The starting design is a nanobody modelled against the helices of a helix-turn-helix conjugative transposon-like domain-containing protein from Eubacteriales.

Target sequence: MVPEIYQGIVAYQSGDSTAAWTLVQKFTPLLKHYAFILHREDGFEDLQCYFLSLLKTLSLERLSSTSDGAIIKYIAISMHIFVFSLQTSFFRLWLDIIEGGFRL

Starting nanobody: QVQLVESGGGLVRTGGSLRLSCAASGSISSLPLVKWYRQAPGLQREWIATISFFGPNRYASSVEGRFTGSRENEETVYLYLNNLEPEDTAVYYCEVLDPPAPRYYWGQGTQVTVSS

Co-folded model of the target and the binder:
């Protein structure tokens, strides 16, 4: 049987936006978890935006496994890295503000 | 690289209206998610709106019903400010998430001044 998540990503990459939203619904607990950690106003939209971008650009032929579990793990790792990257960028911006007139 | 240009600010009387715009240039080819913030002198930056190509727009309670966002195209987003009050006086910023980077980008801001 072809894995459900794999099939949904194939459909999305082929232009089926309904498949994309089915996947968003399935991953909503994960997205909300990271939105809570991100702690930005309306941060859930950020996670949805990144999630959709990730699914659209994922190179399916490069996956070592197409099982639902393997894809879930890949997505979870990618979401974790995304959130950490945003927090690092935000911290860097805050440092730039504190240092004020030293940036050109 | 990426620059965001906010424009459309100005001086307006209480009850007036303005249209702000957020336009991307450089390497960003689209604006899938745009957030508007404002900062009045001596106050913290305040989130006011999220304008999305993939979902409904959302607004802070302080501006809901008075401010409306719209998408002109993939490169330009508008924020309509209606029934303006002196408390809306601030520098307004747009913030864009570039998902492939991933990173946030900010504009220089546009001043809105509401006189009584």
């Amino acid at each position: 049987m072809v894995p459900e998540i794999y099939q949904g990503i194939v459909a999305y990459q082929s232009g089926d936006s309904t498949a994309a939203w089915t996947l968003v619904q399935k991953f909503t607990p994960l997205l909300k978890h990271y939105a809570f950690i991100l702690h930005r106003e309306d941060g859930f939209e950020d996670l949805q935006c990144y999630f959709l971008s990730l699914l659209k650009t994922l190179s399916l032929e490069r996956l070592s496994s197409t099982s639902d579990g393997a894809i879930i793990k890949y997505i979870a790792i990618s979401m974790h890295i995304f959130v950490f990257s945003l927090q690092t960028s935000f911290f860097r911006l805050w440092l730039d503000i504190i240092e004020g007139g030293f940036r050109l | 690289q990426v620059q965001l240009v906010e424009s459309g600010g100005g001086l307006v009387r209480t009850g007036g209206s303005l249209r702000l715009s957020c336009a991307a240039s450089g390497s960003i080819s689209s604006l899938p998610l745009v957030k508007w913030y404002r900062q009045a002198p001596g106050l913290q930056r305040e989130w006011i709106a999220t304008i999305s190509f993939f979902g409904p727009n959302r607004y802070a309670s302080s501006v809901e019903g008075r401010f409306t966002g719209s998408r002109e195209n993939e490169e330009t987003v508008y924020l309509y400010l209606n029934n303006l009050e002196p408390e809306d006086t601030a520098v307004y910023y747009c913030e864009v998430l570039d998902p492939p980077a991933p990173r946030y980008y900010w504009g220089q801001g546009t001043q809105v001044t509401v006189s009584s």

Numbering is sequential along each chain and follows no antibody scheme. Every structure and every effect on binding here is computed, not measured.

The nanobody's CDR1 lays Pro32 and Leu33 against target Cys49, while Phe54 in CDR2 meets target Trp21, Gln48, Cys49 and Leu52. CDR3 contributes Leu97, Pro99, Pro102 and Tyr104. Binder Lys35, Arg58 and Glu95 form salt bridges with target Asp46, Asp42 and Arg40, respectively. This design is the current lead until a mutant outranks it.

## Mutant 1

What does Thr50→Trp + Phe54→Tyr + Pro102→His + Tyr104→Ser do to the nanobody?

Prediction: It ranks far worse than the current lead and cannot be placed reliably. Binder Thr50 loses the hydroxyl suited to target Asp42, and Ser104 is probably too short to replace tyrosine's hydrogen bonds to target Arg40 and Asp46. No single mutation can be blamed.

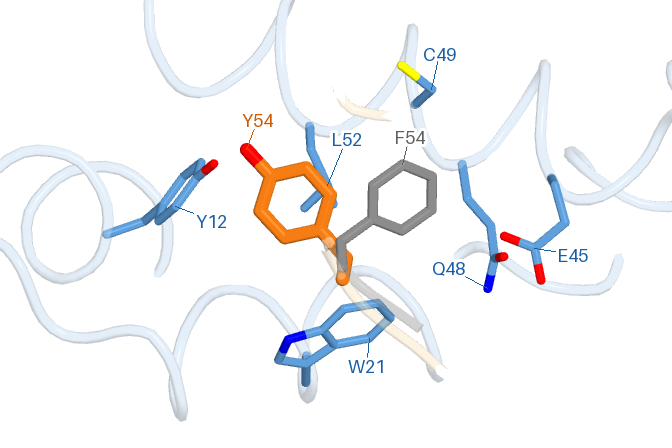
Phe54→Tyr overlaid on the lead's pose near target Trp21, Cys49 and Leu52, with the old side chain gray, the new one orange and target residues blue. Here and below, any dashes link polar atoms that lie close in one sampled model; the text follows the consensus of the predictions, so the two can differ.

## Mutant 2

How does Leu33→Val + Ser52→Trp + Pro56→Leu + Tyr104→Arg fare?

Prediction: The predicted effect is strongly negative, and no dependable pose emerges. Arginine at 104 would put positive charge beside target Arg40, where tyrosine hydrogen-bonds. Repulsion is plausible, though the other mutations may contribute.

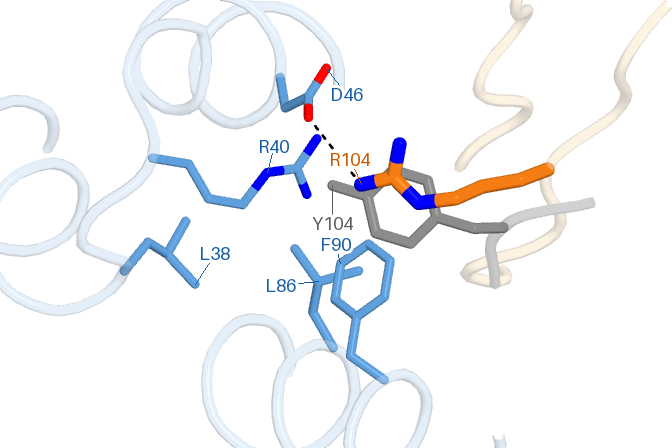
Tyr104→Arg with target Arg40, Asp46 and Leu86.

## Mutant 3

What follows from Lys35→Asn + Phe54→His + Arg58→His + Pro100→Val?

Prediction: Predicted affinity is far lower, and the binding mode is uncertain. Binder Lys35 and Arg58 pair with target Asp46 and Asp42, so their largely neutral replacements probably suit this acidic patch poorly.

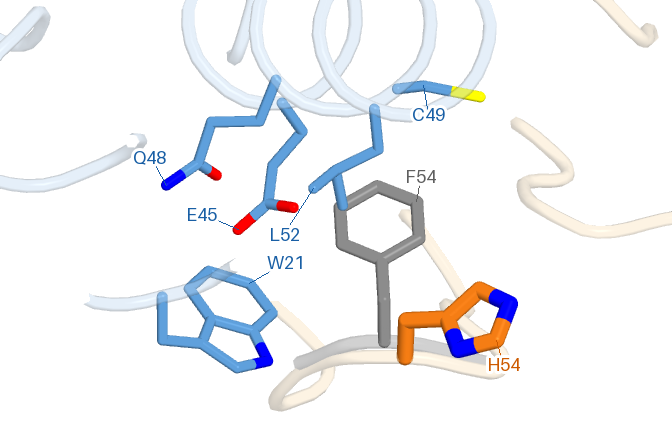
Phe54→His overlaid on the lead's pose near target Trp21, Gln48 and Leu52.

## Mutant 4

Where does Leu33→Arg + Pro56→Tyr + Pro99→Val + Pro100→Asn rank?

Prediction: It ranks about level with the current lead, which stays. In a shifted pose, binder Arg33 trades leucine's packing for a salt bridge to target Asp46, and Val99 meets target Cys49 and Tyr50. Binder Pro102 gains contacts while Trp47, Thr50 and Leu97 lose some, so the changes may cancel.

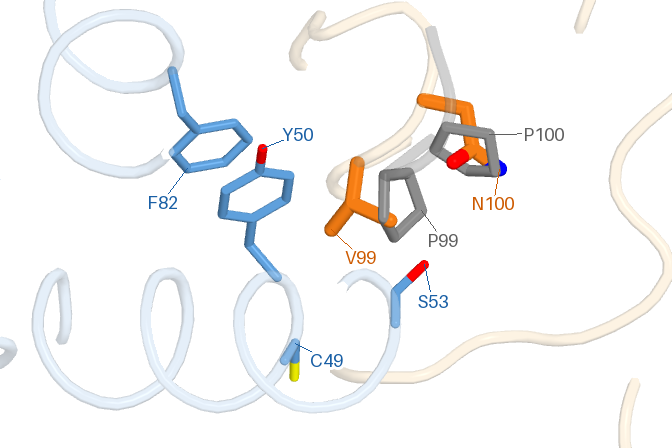
Pro99→Val + Pro100→Asn with target Cys49, Tyr50 and Ser53.

## Mutant 5

What is the effect of Pro99→Ile + Ala101→Thr + Pro102→Val + Tyr104→Arg, all in CDR3?

Prediction: The set is predicted to diminish binding. The nanobody shifts, and its Ile99 gains a backbone hydrogen bond to target Ser53. However, Val102 leaves target Phe82 and binder Arg104 finds no lasting partner, losses that probably outweigh the gain.

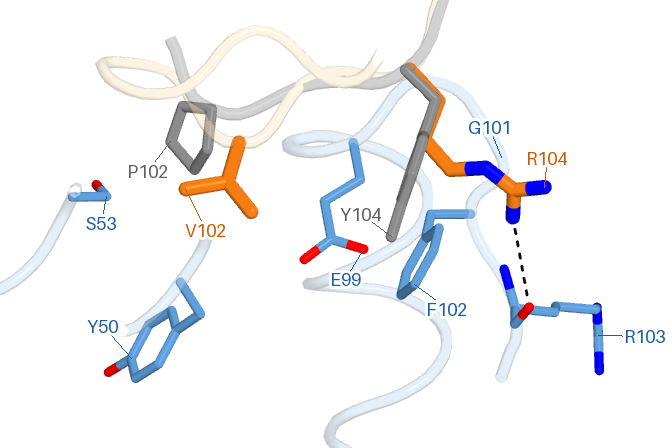
Tyr104→Arg + Pro102→Val with target Tyr50 and Ser53, the old binder overlaid on the new pose.

## Mutant 6

What happens with Tyr104→Phe alone?

Prediction: This is a far poorer predicted binder, with no trustworthy placement. Phenylalanine keeps the ring and lacks only the hydroxyl, which suggests that tyrosine's hydrogen bonds to target Arg40 and Asp46 anchor the interface.

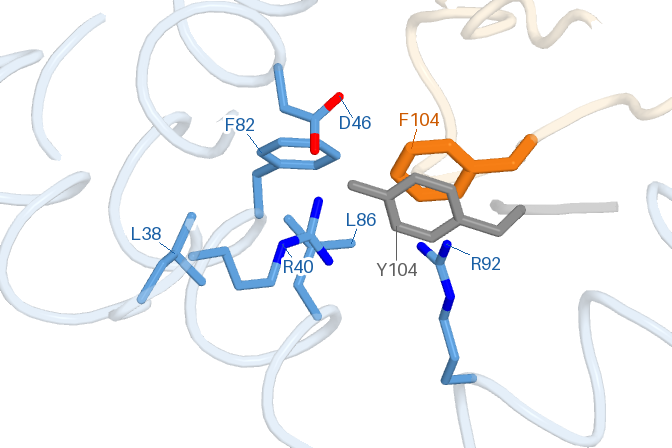
Tyr104→Phe with target Arg40, Asp46 and Leu86.

## Mutant 7

How does Leu97→Thr in CDR3 compare?

Prediction: It ranks far worse, and its pose is unresolved. Leucine rests against target Asp46 and Cys49; the shorter, more polar threonine probably cannot fill that space.

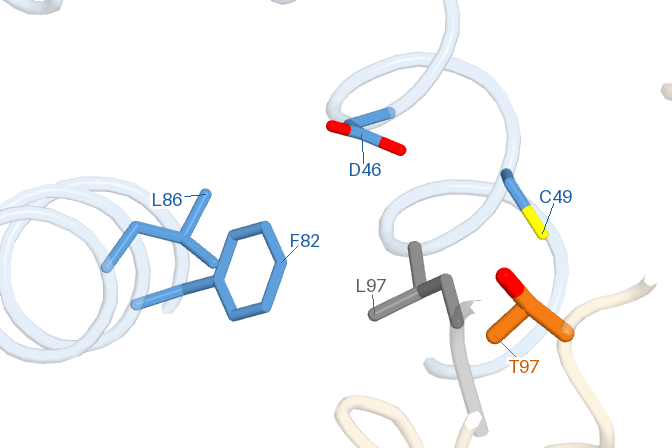
Leu97→Thr with target Asp46, Cys49, Phe82 and Leu86.

## Mutant 8

What comes of Phe53→Ser + Phe54→Tyr + Pro99→Phe + Pro100→Asp?

Prediction: The predicted effect is positive, and all four mutations pass into the current lead. Binder Phe99 keeps proline's contacts with target Tyr50 and Ser53 and adds Cys49 and Phe82, plausibly because a ring fits this aromatic patch. Binder Tyr54 lies on target Cys49, Leu52 and Ser53, while binder Ser53 and Asp100 make no stable contact.

The pose shifts, bringing binder Leu97 and Pro102 onto target Leu86 and costing binder Pro32 and Trp47 their contacts. The credit cannot be assigned to one mutation.

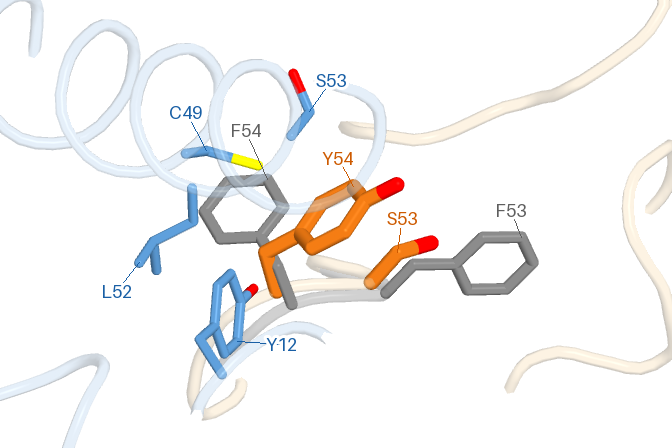
Phe54→Tyr + Phe53→Ser with target Cys49, Leu52 and Ser53, the old binder overlaid on the new pose.

## Mutant 9

How does this lead respond to Lys35→Phe + Arg58→Lys + Phe99→Tyr + Arg103→His?

Prediction: Binding is predicted to diminish sharply, leaving no reliable pose. Binder Phe35 cannot keep lysine's salt bridge to target Asp46, one possible cause. Changes at Phe99 and at Arg103, which touches target Ser89, may add to it.

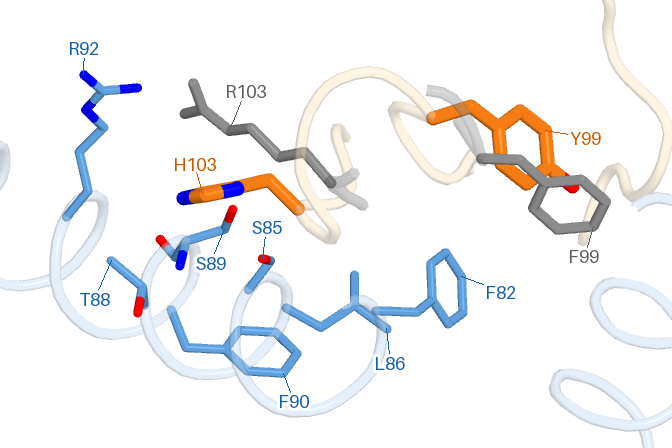
Phe99→Tyr + Arg103→His overlaid on the lead's pose near target Phe82, Leu86 and Ser89.

## Mutant 10

What about Arg58→Lys + Glu95→Lys + Phe99→Ile + Pro102→Val?

Prediction: Predicted affinity is lower. Binder Lys58 and Lys95 form salt bridges to target Glu45 and Asp42, but the bridge to target Arg40 disappears. Ile99 misses target Ser53 and Phe82, and Val102 lacks the backbone hydrogen bond to target Ser89. The new charge pairs apparently do not compensate.

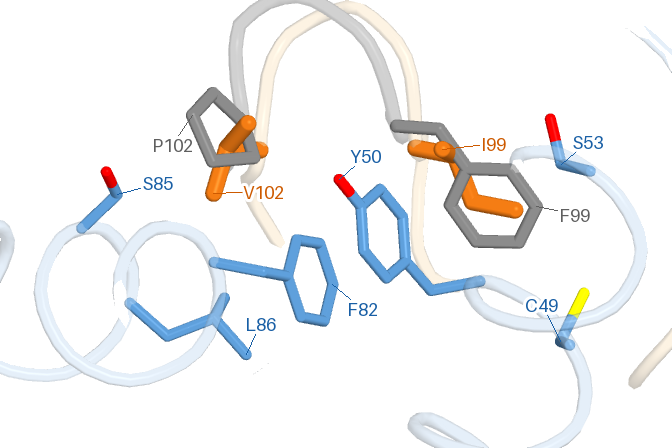
Pro102→Val + Phe99→Ile with target Tyr50, Phe82 and Leu86.

## Mutant 11

What does Gly55→Leu in CDR2 do?

Prediction: It is predicted to boost binding and joins the current lead. Glycine has no persistent contact, whereas leucine reaches target Cys49 and Leu52, probably burying more of the helix's nonpolar surface.

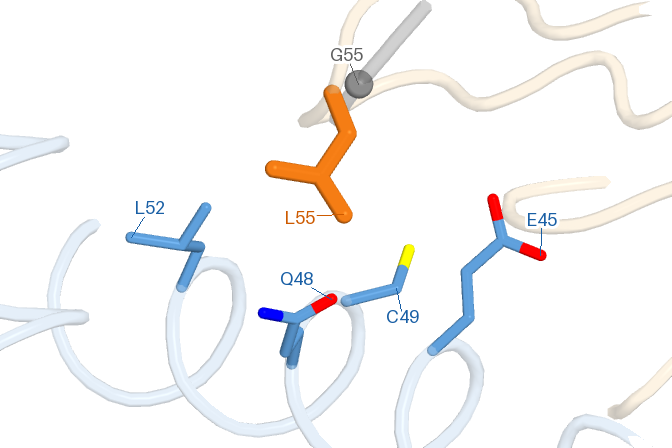
Gly55→Leu with target Gln48, Cys49 and Leu52.

## Mutant 12

Where does Leu33→Tyr + Thr50→Ser + Leu55→Val + Phe99→His stand?

Prediction: It ranks far worse. Binder Tyr33, Ser50 and His99 gain hydrogen bonds to target Asp46, Asp42 and Ser53, respectively. Yet Val55 leaves target Cys49 and Leu52 for Trp21, and binder Lys35 nears the like-charged target Arg40. Lost hydrophobic packing and repulsion may outweigh the new bonds.

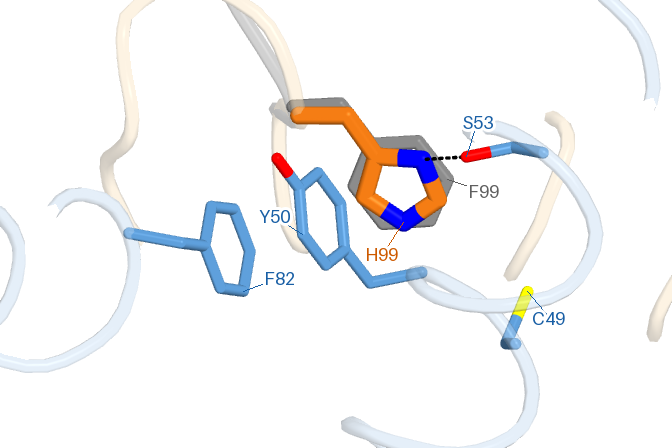
Phe99→His with target Tyr50, Ser53 and Phe82.

## Mutant 13

How does Phe99→Met fare?

Prediction: The mutant is a poorer predicted binder. Methionine retains target Cys49, Tyr50 and Phe82 but loses Ser53, and binder Tyr54 loses a contact with target Lys56. A flexible chain seems to fill this site less well than a flat ring.

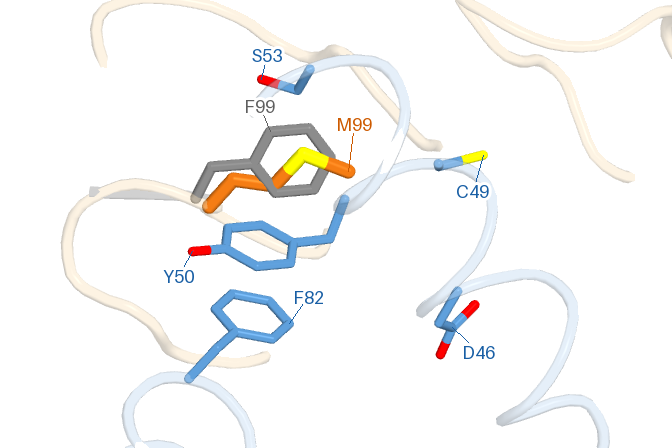
Phe99→Met with target Cys49, Tyr50, Ser53 and Phe82.

## Mutant 14

What results from Ser52→Trp + Tyr54→Leu + Leu97→Asn + Tyr104→His?

Prediction: Predicted affinity is much lower, with no convincing pose. Binder Leu97, now against target Asp46, Phe82 and Leu86, turns polar, and the Tyr104 hydroxyl vanishes. Mutants 6 and 7 suggest that either change could suffice.

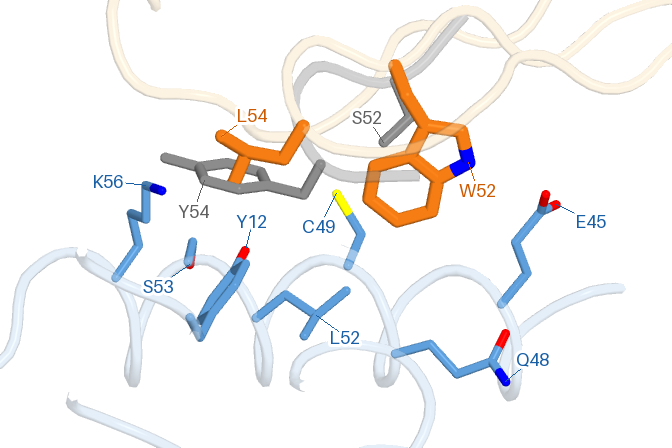
Tyr54→Leu + Ser52→Trp overlaid on the lead's pose near target Cys49, Leu52 and Lys56.

## Mutant 15

What does Phe99→Tyr do by itself?

Prediction: Its predicted effect is negative. Tyrosine keeps all of phenylalanine's partners and adds a hydrogen bond to the backbone of target Tyr50, so the contacts do not explain the result. Stripping water from the hydroxyl may cost more than that bond returns.

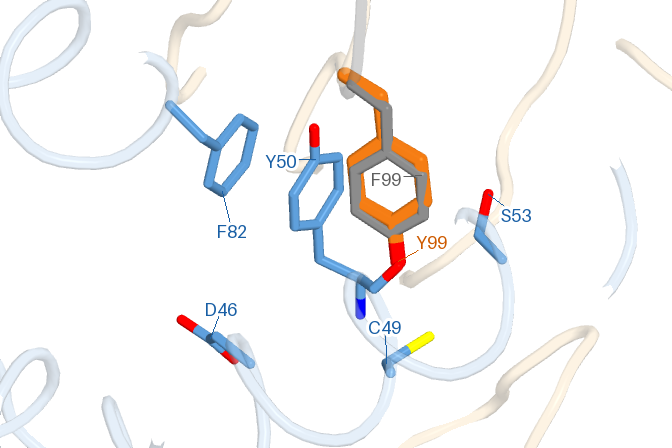
Phe99→Tyr with target Cys49, Tyr50 and Phe82.

## Mutant 16

How does Leu97→Val compare?

Prediction: It ranks worse. Valine only grazes target Phe82 and Leu86 and loses Asp46. Since it is still hydrophobic, reach appears to matter here.

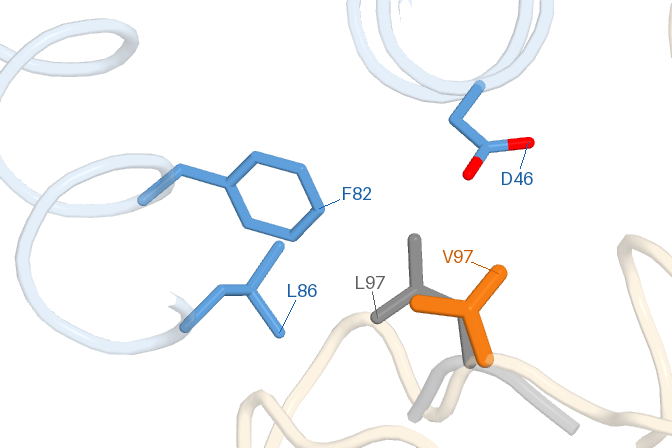
Leu97→Val with target Asp46, Phe82 and Leu86.

## Mutant 17

What is the effect of Leu33→Phe in CDR1?

Prediction: It is predicted to diminish binding. The ring keeps target Asp46 and Cys49 and adds Glu45, but binder Tyr54 parts from target Lys56. The extra bulk may nudge CDR2 out of place.

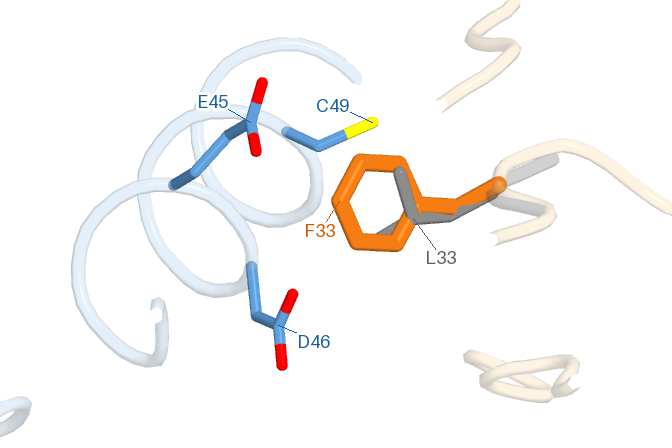
Leu33→Phe with target Glu45, Asp46 and Cys49.

## The best design and its lessons

The best design is mutant 11, carrying Phe53→Ser + Phe54→Tyr + Gly55→Leu + Pro99→Phe + Pro100→Asp. It ranks far better than the start, and its interface is predicted with confidence.

Final nanobody: QVQLVESGGGLVRTGGSLRLSCAASGSISSLPLVKWYRQAPGLQREWIATISSYLPNRYASSVEGRFTGSRENEETVYLYLNNLEPEDTAVYYCEVLDFDAPRYYWGQGTQVTVSS

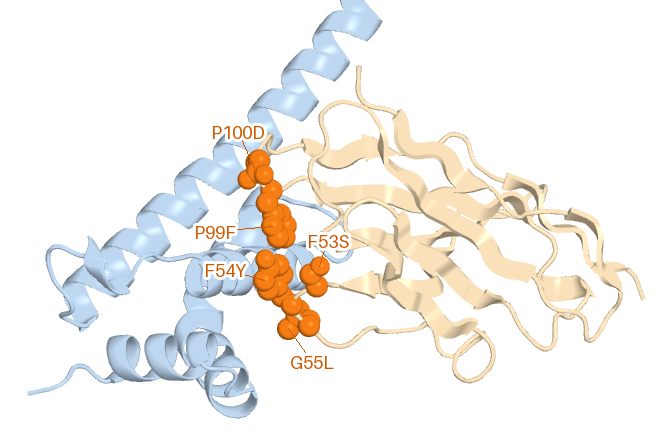
The final complex, with the target pale blue, the binder pale orange and side chains that differ from the start as orange spheres.

The predictions favor a binder that combines a polar anchor with closely fitted hydrophobic packing. The anchor is Tyr104, hydrogen-bonded to target Arg40 and Asp46. Around it, binder Lys35, Arg58 and Glu95 pair with target Asp46, Glu45 and Arg40, although none of those three binder residues is mutated alone.

For packing, they favor leucine at 97 against target Phe82 and Leu86, phenylalanine at 99 against target Tyr50 and Phe82, and leucine at 55 against target Cys49 and Leu52. Binder Leu33, Tyr54 and Pro102 complete that surface. They disfavor removing the hydroxyl at 104, shortening 97, putting a flexible or more polar side chain at 99, and placing an aromatic ring at 33. Extra hydrogen bonds or salt bridges do not reliably raise predicted affinity, so close nonpolar packing should not be traded for them.